Side-chain changes in a nanobody designed against DNA polymerase III subunit psi

The target was DNA polymerase III subunit psi from Shewanella.

Target sequence: MNSYLHAMGITEWQPKSAQITEGLWLLSDNSAEVSLEHPLVQEVLKLLDVDSRDCQIASSDTAAKIASANVLWDMRAQAQTGRLRSQPLPMLCQSAQGKRDLWQQIWQLQVQQQQ

Starting nanobody, numbered sequentially rather than by an antibody scheme: EVQLVESGGGLVQAGGSLRLSCAASGSISDSLLLRWYRQAPGKQRELVASINDNGDTLYVDSVKGRFTISRDNAENTLYLQMNSLKPEDTAVYYCWDFSYTNDNFSYWGQGTQVTVSS

A model of the two together, with the target as the first chain:
Amino acid sequence: MNSYLHAMGITEWQPKSAQITEGLWLLSDNSAEVSLEHPLVQEVLKLLDVDSRDCQIASSDTAAKIASANVLWDMRAQAQTGRLRSQPLPMLCQSAQGKRDLWQQIWQLQVQQQQ
Amino acid sequence: EVQLVESGGGLVQAGGSLRLSCAASGSISDSLLLRWYRQAPGKQRELVASINDNGDTLYVDSVKGRFTISRDNAENTLYLQMNSLKPEDTAVYYCWDFSYTNDNFSYWGQGTQVTVSS
Repeated sequence: MNSYLHAMGITEWQPKSAQITEGLWLLSDNSAEVSLEHPLVQEVLKLLDVDSRDCQIASSDTAAKIASANVLWDMRAQAQTGRLRSQPLPMLCQSAQGKRDLWQQIWQLQVQQQQ
Repeated sequence: EVQLVESGGGLVQAGGSLRLSCAASGSISDSLLLRWYRQAPGKQRELVASINDNGDTLYVDSVKGRFTISRDNAENTLYLQMNSLKPEDTAVYYCWDFSYTNDNFSYWGQGTQVTVSS
């Protein structure tokens, strides 16, 4: 009786990590590389009409727990979530094309809000 | 470094028109976005209109159909044609330039006053 329940793959004793479903998050592979006071971050937040006091930065295990809907800007090397995606902030700051790509995403968000 | 200078503001009666200009000291051909903002007394600065490098435009609802943003890359100038002006359009108008050049991401003009009397 007991072994059949385990064989059915009912492993309800395994807790799932809590998923963070509130707030606005900026994701990075290394949180030391991102600051809400960074000039480029400040400009992007102004363009989105987002108050930096509503934002938080996450990396590593915390970033993995954040719901996709709460990711404002994914700056990890393999960014795949969020409303905005870019390469890591230090590389982005040195990349004219990276900034252009980020800007195109912002424009598209603004167009969608008008429709 | 790009410097932006607004001009064309002034006093106008309701229903009138003004054309604002924003002359850039450098090329605006690399600008991804040019915008007009305004700030009325006692209020926060608000977006009015945007134009991108493809010439696509966006307007806030309160000015749609009355204001037209345009850019002239050859003259390095941004324009705002304002028609059917209302007293609530009274504000200091600022131009704004977003560029992807390395050291500075955006530039603000000093502003030009628009006053619409009833």

Every structure and binding outcome reported here was predicted by computation, and none was measured.

The first variant, F98L+S106G, was a non-event for predicted binding, and the starting design remained the incumbent. Both changes lay in the binder's CDR3 loop. Leu98 rested against target Trp103 as the phenylalanine had, suggesting that this contact did not need an aromatic ring. Gly106 gave up the serine's hydrogen bond to target Glu43, while binder Arg35 gained contact with target Leu47. The two changes may each have mattered little, or their effects may have cancelled.

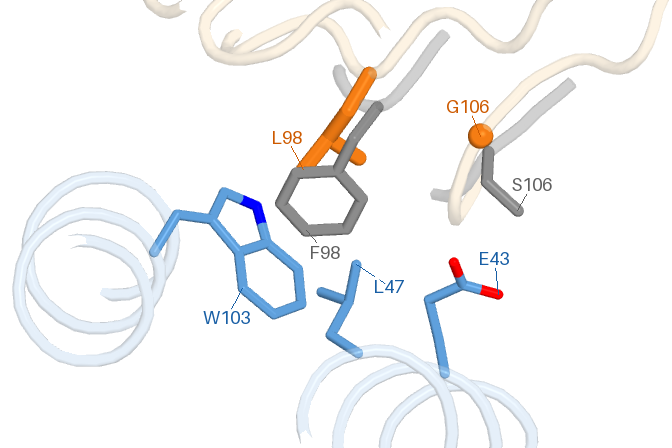
F98L+S106G near target Glu43, Leu47 and Trp103, with old side chains in gray, new ones in orange and target residues in blue. Dashes in these pictures mark polar contacts in a single prediction; a bond that most other predictions lack is treated as absent in the text.

F98L+F105Y was likely an improvement, according to the predictions, and became the incumbent. Binder Leu98 again lay against target Trp103. At binder position 105, phenylalanine had touched target Pro39, Leu40 and Glu43; tyrosine kept the proline and leucine and exchanged the glutamate for Lys99. Elsewhere, binder Arg35 met target Leu47, and binder Tyr100 formed a hydrogen bond to target Arg100. A ring with a polar tip may suit this border between nonpolar and charged surface, although neither change was tested alone.

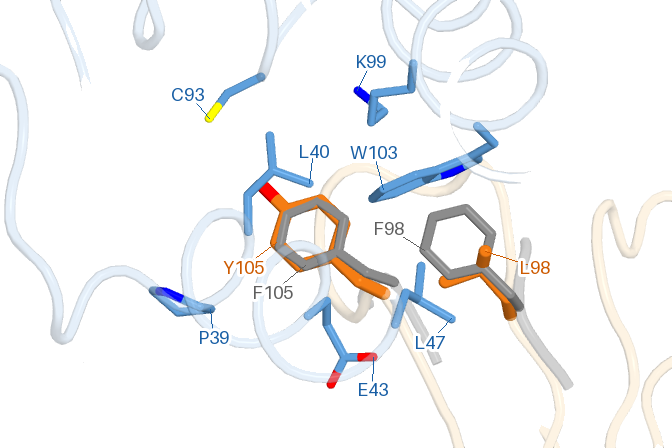
F98L+F105Y with target residues including Pro39, Leu40, Glu43, Lys99 and Trp103.

Grafting L32S onto the incumbent improved its modelled grip on the target, and the change was carried forward. This CDR1 position touched target Trp103 both as leucine and as serine, and the only other difference was that binder Arg35 lost its contact with target Leu47. The contacts therefore did not explain the gain. A small polar side chain may simply be easier to accommodate beside the tryptophan than a branched, hydrophobic one.

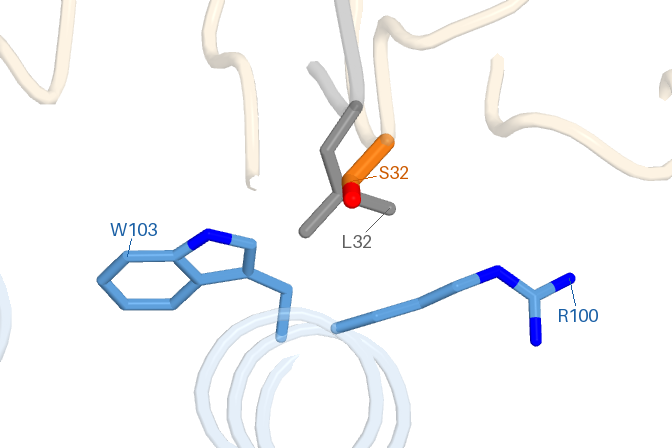
L32S beside target Arg100 and Trp103.

In the predictions, S32D+Y59W made little difference to binding, and the incumbent stayed. Binder Asp32 remained against target Trp103 and added a hydrogen bond to it. In CDR2, Trp59 preserved the backbone hydrogen bond that Tyr59 had made to target Gln114, as is reasonable for an interaction that does not use the binder's side chain. The added bond brought no evident benefit in this pair, perhaps because moving a carboxylate out of water has a cost of its own.

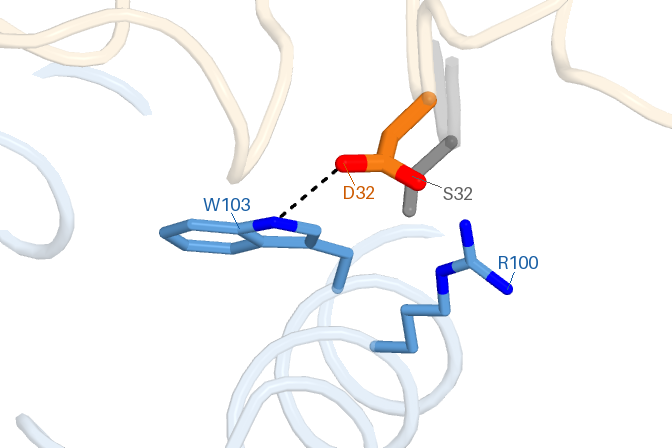
S32D beside target Arg100 and Trp103.

Y105V+S106G was predicted to be a large improvement and became the incumbent. Binder Tyr105 had spanned target Pro39, Leu40 and Lys99, whereas the smaller valine touched only Pro39. The neighbouring binder residue, Asn104, now settled against target Leu40 and Cys93 and formed a hydrogen bond to Lys99. Binder Gly106 bonded to target Glu43 through its backbone, replacing the serine's hydrogen bond.

A plausible reading is that removing the ring made room for Asn104, while the flexibility of glycine let the loop adopt a better-fitting shape. S106G had shown no benefit in the first variant, where position 105 was still aromatic, so its value may depend on its neighbours.

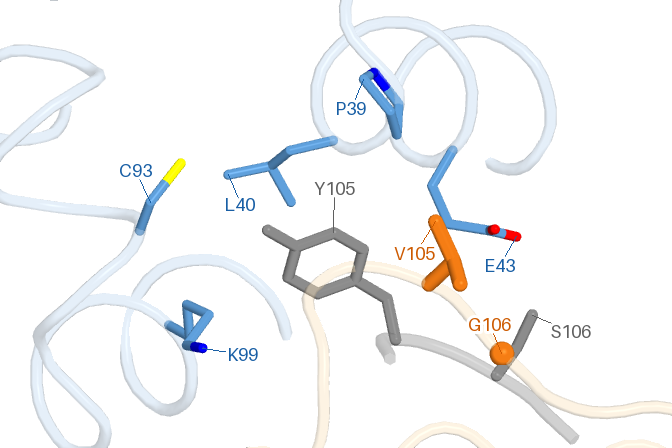
Y105V+S106G with target Pro39, Leu40, Glu43, Cys93 and Lys99.

Adding L33W+N104M to the incumbent greatly loosened its predicted grip, and the pair was discarded. In CDR1, Leu33 had touched only target Trp107, and tryptophan extended this to Leu47, Trp103, Ile106 and Gln110. Binder Met104 lay against target Leu40, Lys99 and Trp103, but lacked the asparagine's contact with Cys93 and its hydrogen bond to the lysine. Binder Leu58 also parted from target Gln114, and binder Val105 from target Pro39. Either the bulk of the tryptophan or the loss of the amide could have been responsible; broader contact did not make a better design.

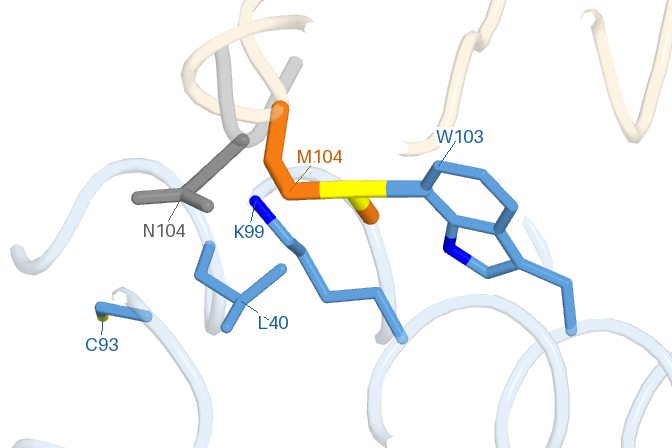
N104M with target Leu40, Cys93, Lys99 and Trp103.

As modelled, S32Y was a loss for binding and was not kept. Binder Ser32 had touched only target Trp103. Tyrosine also reached target Lys99 and Arg100 and formed a hydrogen bond to the backbone of Ala96. In addition, binder Asn54 bonded to target Arg100, and binder Leu98 met target Glu43. These gains did not account for the outcome. Together with the earlier advantage of serine over leucine, however, the result suggested that bulk at position 32 carried a penalty.

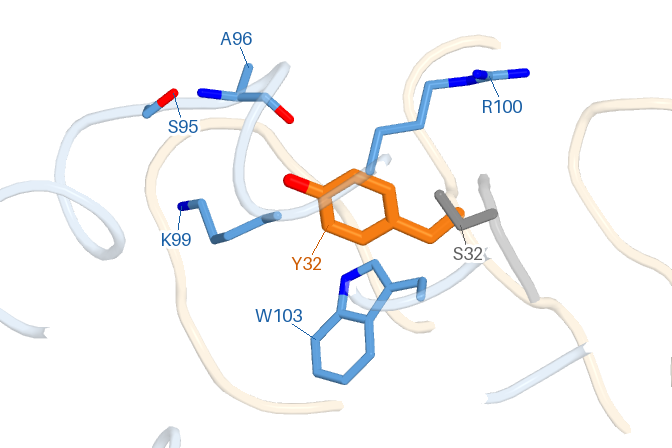
S32Y with target Ser95, Ala96, Lys99, Arg100 and Trp103.

G106S was likely a major setback for computed binding, so glycine was retained. The restored serine kept the backbone hydrogen bond to target Glu43 and bonded to it through its side chain as well, but binder Val105 lost contact with target Pro39. This single change showed that glycine mattered in the loop containing Val105. Glycine tolerates backbone angles and close approaches that other residues do not, and serine may have shifted the loop enough to lift the valine away.

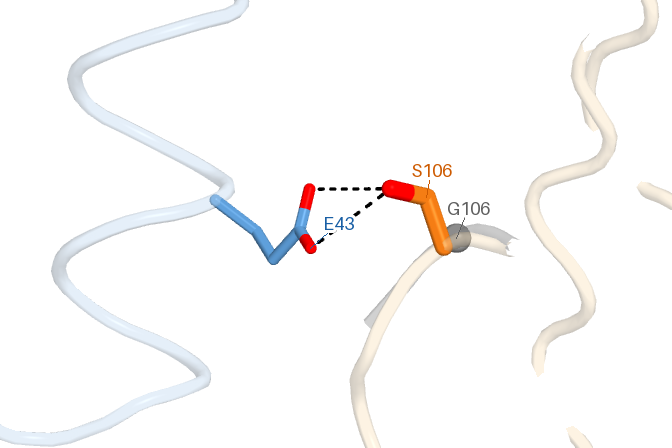
G106S beside target Glu43.

Grafting S32Y+G106S onto the incumbent sharply weakened its predicted hold on the target, and neither change was adopted. Binder Tyr32 spread beyond the serine's contact with target Trp103 to Arg100, Gln104 and Trp107. Binder Ser106 formed a hydrogen bond to target Glu43 in place of the glycine's backbone bond, and binder Val105 again left target Pro39. Each change had been unfavorable alone, and neither rescued the other.

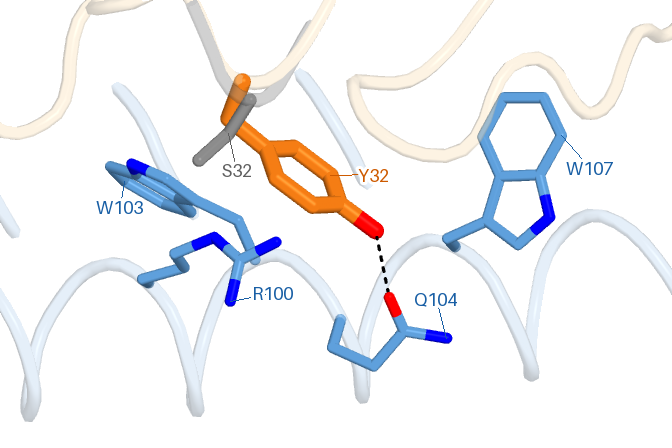
S32Y with target Arg100, Trp103, Gln104 and Trp107.

S32Y+N104R amounted to a large loss for predicted binding and was rejected. Binder Tyr32 once more lay across target Arg100, Trp103, Gln104 and Trp107. Binder Arg104 found no stable partner, forfeiting the asparagine's interactions with target Leu40, Cys93 and Lys99. The backbone bond from binder Gly106 to target Glu43 also disappeared, although Lys64 in the binder's framework gained a hydrogen bond to target Gln114. A long, positive side chain probably fitted poorly beside the target's Lys99, but its effect was not isolated from that of the tyrosine.

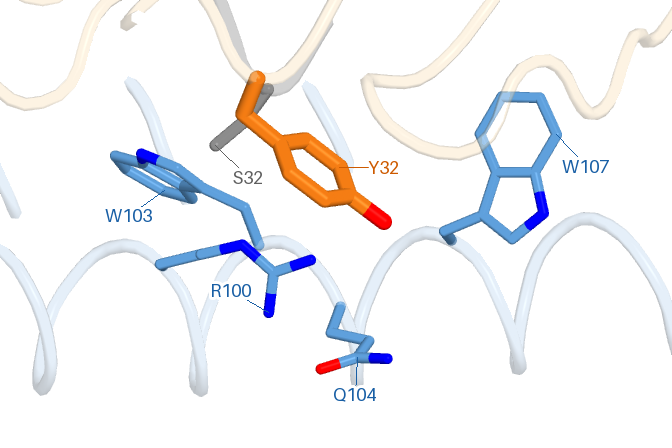
S32Y, from S32Y+N104R, with target Arg100, Trp103, Gln104 and Trp107.

L33Y was likely a wash in the predictions, and the incumbent kept its leucine. Where binder Leu33 had touched target Trp107, tyrosine also contacted Leu47, Trp103 and Gln110, with hydrogen bonds to Gln110 and the backbone of Trp107. The position evidently had room for an aromatic ring, but the contacts did not reveal why filling it brought no advantage. This tolerance hinted that N104M had contributed to the earlier result with L33W, although tryptophan is larger than tyrosine.

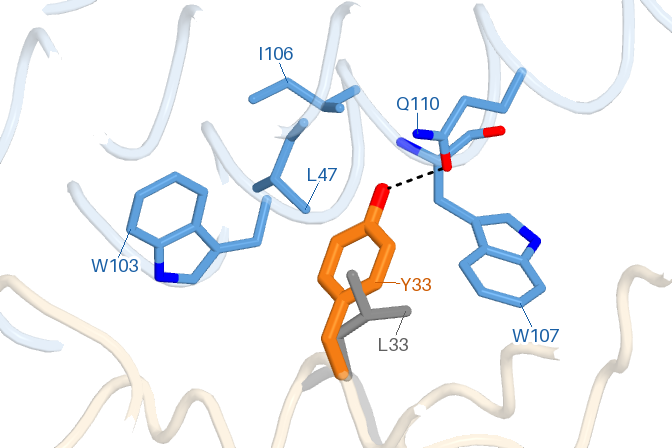
L33Y with target Leu47, Trp103, Ile106, Trp107 and Gln110.

Introducing L58Q loosened the incumbent's modelled grip, and the change was dropped. In CDR2, Leu58 had lain along a target helix, touching Trp107, Gln110, Val111 and Gln114. Glutamine retained only Trp107, and the adjacent binder Tyr59 lost its backbone hydrogen bond to target Gln114. The nonpolar leucine probably covered the tryptophan and valine better than an amide could, and in doing so held the neighbouring backbone close to the helix.

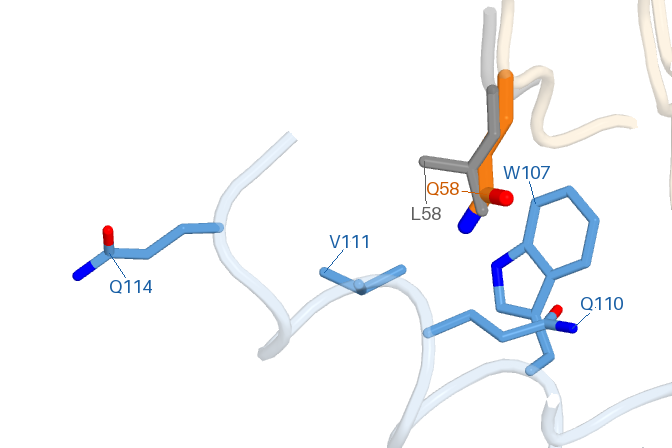
L58Q with target Trp107, Gln110, Val111 and Gln114.

By computation, R35N+L98I was a severe loss for binding, and the incumbent stood. Arg35 in CDR1 had only grazed target Leu47 and Gln110, while binder Leu98 had rested on target Trp103. The variant could not be placed reliably on the target, so its contacts could not be interpreted. Shortening and neutralizing residue 35, or moving the branch of residue 98 closer to the backbone, might have disturbed the binding loops, but the two possibilities could not be separated.

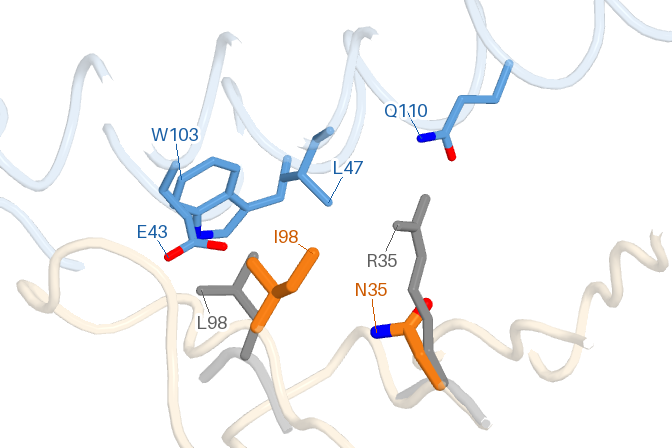
R35N+L98I laid onto the earlier design's pose, with target Glu43, Leu47, Trp103 and Gln110.

S99R+Y100E was predicted to be a large setback and was not carried forward. In CDR3, Ser99 had made only marginal contact with target Trp103, and arginine made no lasting contact at all. Binder Tyr100 had covered target Ala96, Lys99 and Arg100, whereas glutamate touched only the arginine, forming a salt bridge with it. A ring lying along the hydrocarbon portions of these basic side chains may be worth more than a complementary charge, though the new arginine could also have done harm near this positive patch.

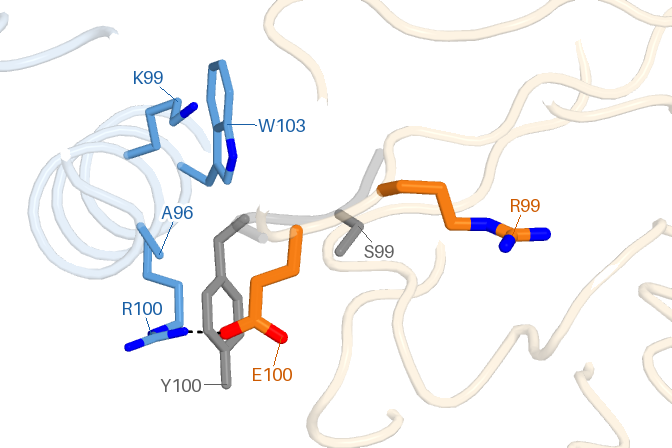
S99R+Y100E with target Ala96, Lys99, Arg100 and Trp103.

Grafting S99N+N104Q onto the incumbent greatly reduced its expected grip, and the pair was set aside. Binder Asn99 lacked even the serine's glancing contact with target Trp103. Binder Gln104 still touched target Leu40 and Cys93 but no longer formed the hydrogen bond to Lys99. Glutamine carries the same amide as asparagine on a chain one carbon longer, so that bond appeared to depend on reach as well as chemistry. An effect of residue 99 on the shape of the binder loop could not be excluded.

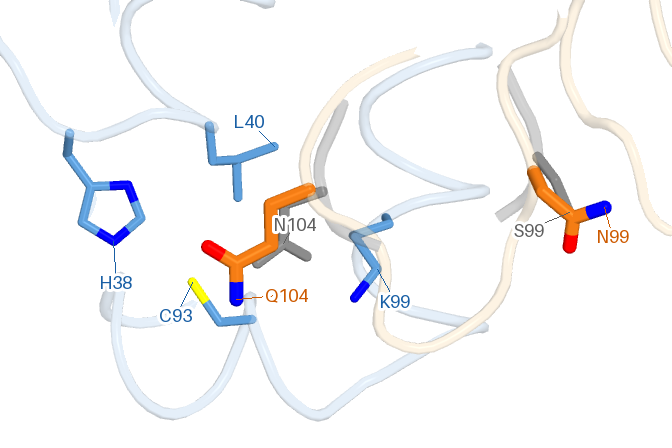
S99N+N104Q with target His38, Leu40, Cys93 and Lys99.

W96E+S99L was a heavy loss for predicted binding and left the incumbent in place. At the base of CDR3, Trp96 had lain against target Leu47. Glutamate instead formed a salt bridge with target Lys46, but also sat near the like charge of Glu43. Binder Leu99 made a backbone hydrogen bond to target Trp103, which the serine had only brushed. Binder Arg35 and Leu98 both gained contact with target Leu47, and Leu98 also with Glu43.

Against these additions, binder Asn104 lost its contact with target Leu40 and its bond to Lys99, and binder Gly106 lost its bond to target Glu43. Charge repulsion, removal of the large ring or the added bulk at binder position 99 may have displaced the loop.

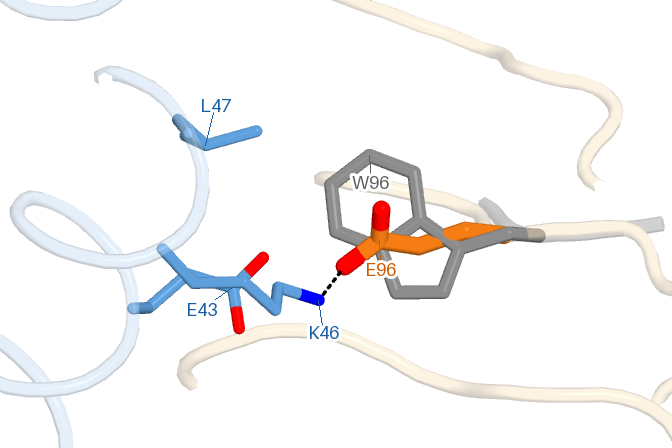
W96E with target Glu43, Lys46 and Leu47.

The best design overall was the starting nanobody with L32S+F98L+F105V+S106G. It was predicted to bind far better than the start, and its interface was modelled with confidence.

Final sequence: EVQLVESGGGLVQAGGSLRLSCAASGSISDSSLLRWYRQAPGKQRELVASINDNGDTLYVDSVKGRFTISRDNAENTLYLQMNSLKPEDTAVYYCWDLSYTNDNVGYWGQGTQVTVSS

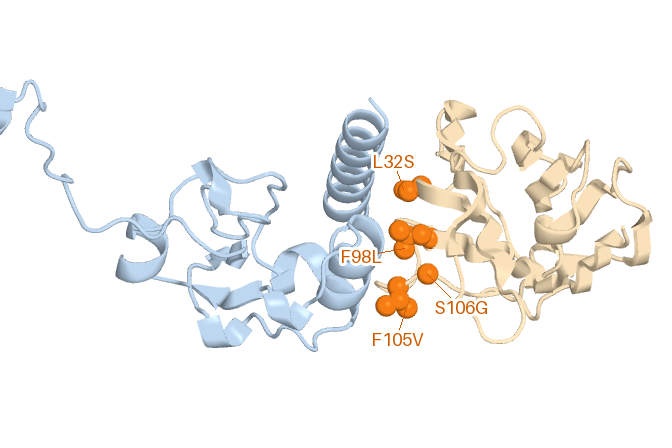
The whole final complex, with the target in pale blue, the binder in pale orange and side chains that differ from the start as orange spheres.

Taken together, the predictions favored a binder that covered the target helix bearing Trp103 and Trp107 with moderately sized side chains. Binder Ser32 and Leu98 met target Trp103, while binder Leu33, Ser50, Asn52, Asp56 and Leu58 gathered around target Trp107. Binder position 32 did best with a small polar residue, position 58 preferred leucine to glutamine, and position 33 accepted leucine or tyrosine. The salt bridge from binder Asp53 to target Arg100 persisted but was never tested, and binder position 59 reached target Gln114 through its backbone.

In CDR3, the predictions favored asparagine at 104 against target Leu40, Cys93 and Lys99, a compact valine at 105 against target Pro39, and glycine at 106 with its backbone bonded to target Glu43. They also supported keeping binder Trp96 on target Leu47 and binder Tyr100 across target Ala96, Lys99 and Arg100, along with binder Arg35 and Ser99. The evidence for these residues, as for Asn104 and Val105, came only from paired changes. The choices to avoid were bulk at binder position 32, a polar replacement for Leu58, serine at 106 next to Val105, and combinations that disturbed Asn104 or traded aromatic packing for a salt bridge. Additional contacts alone were a poor guide to predicted binding.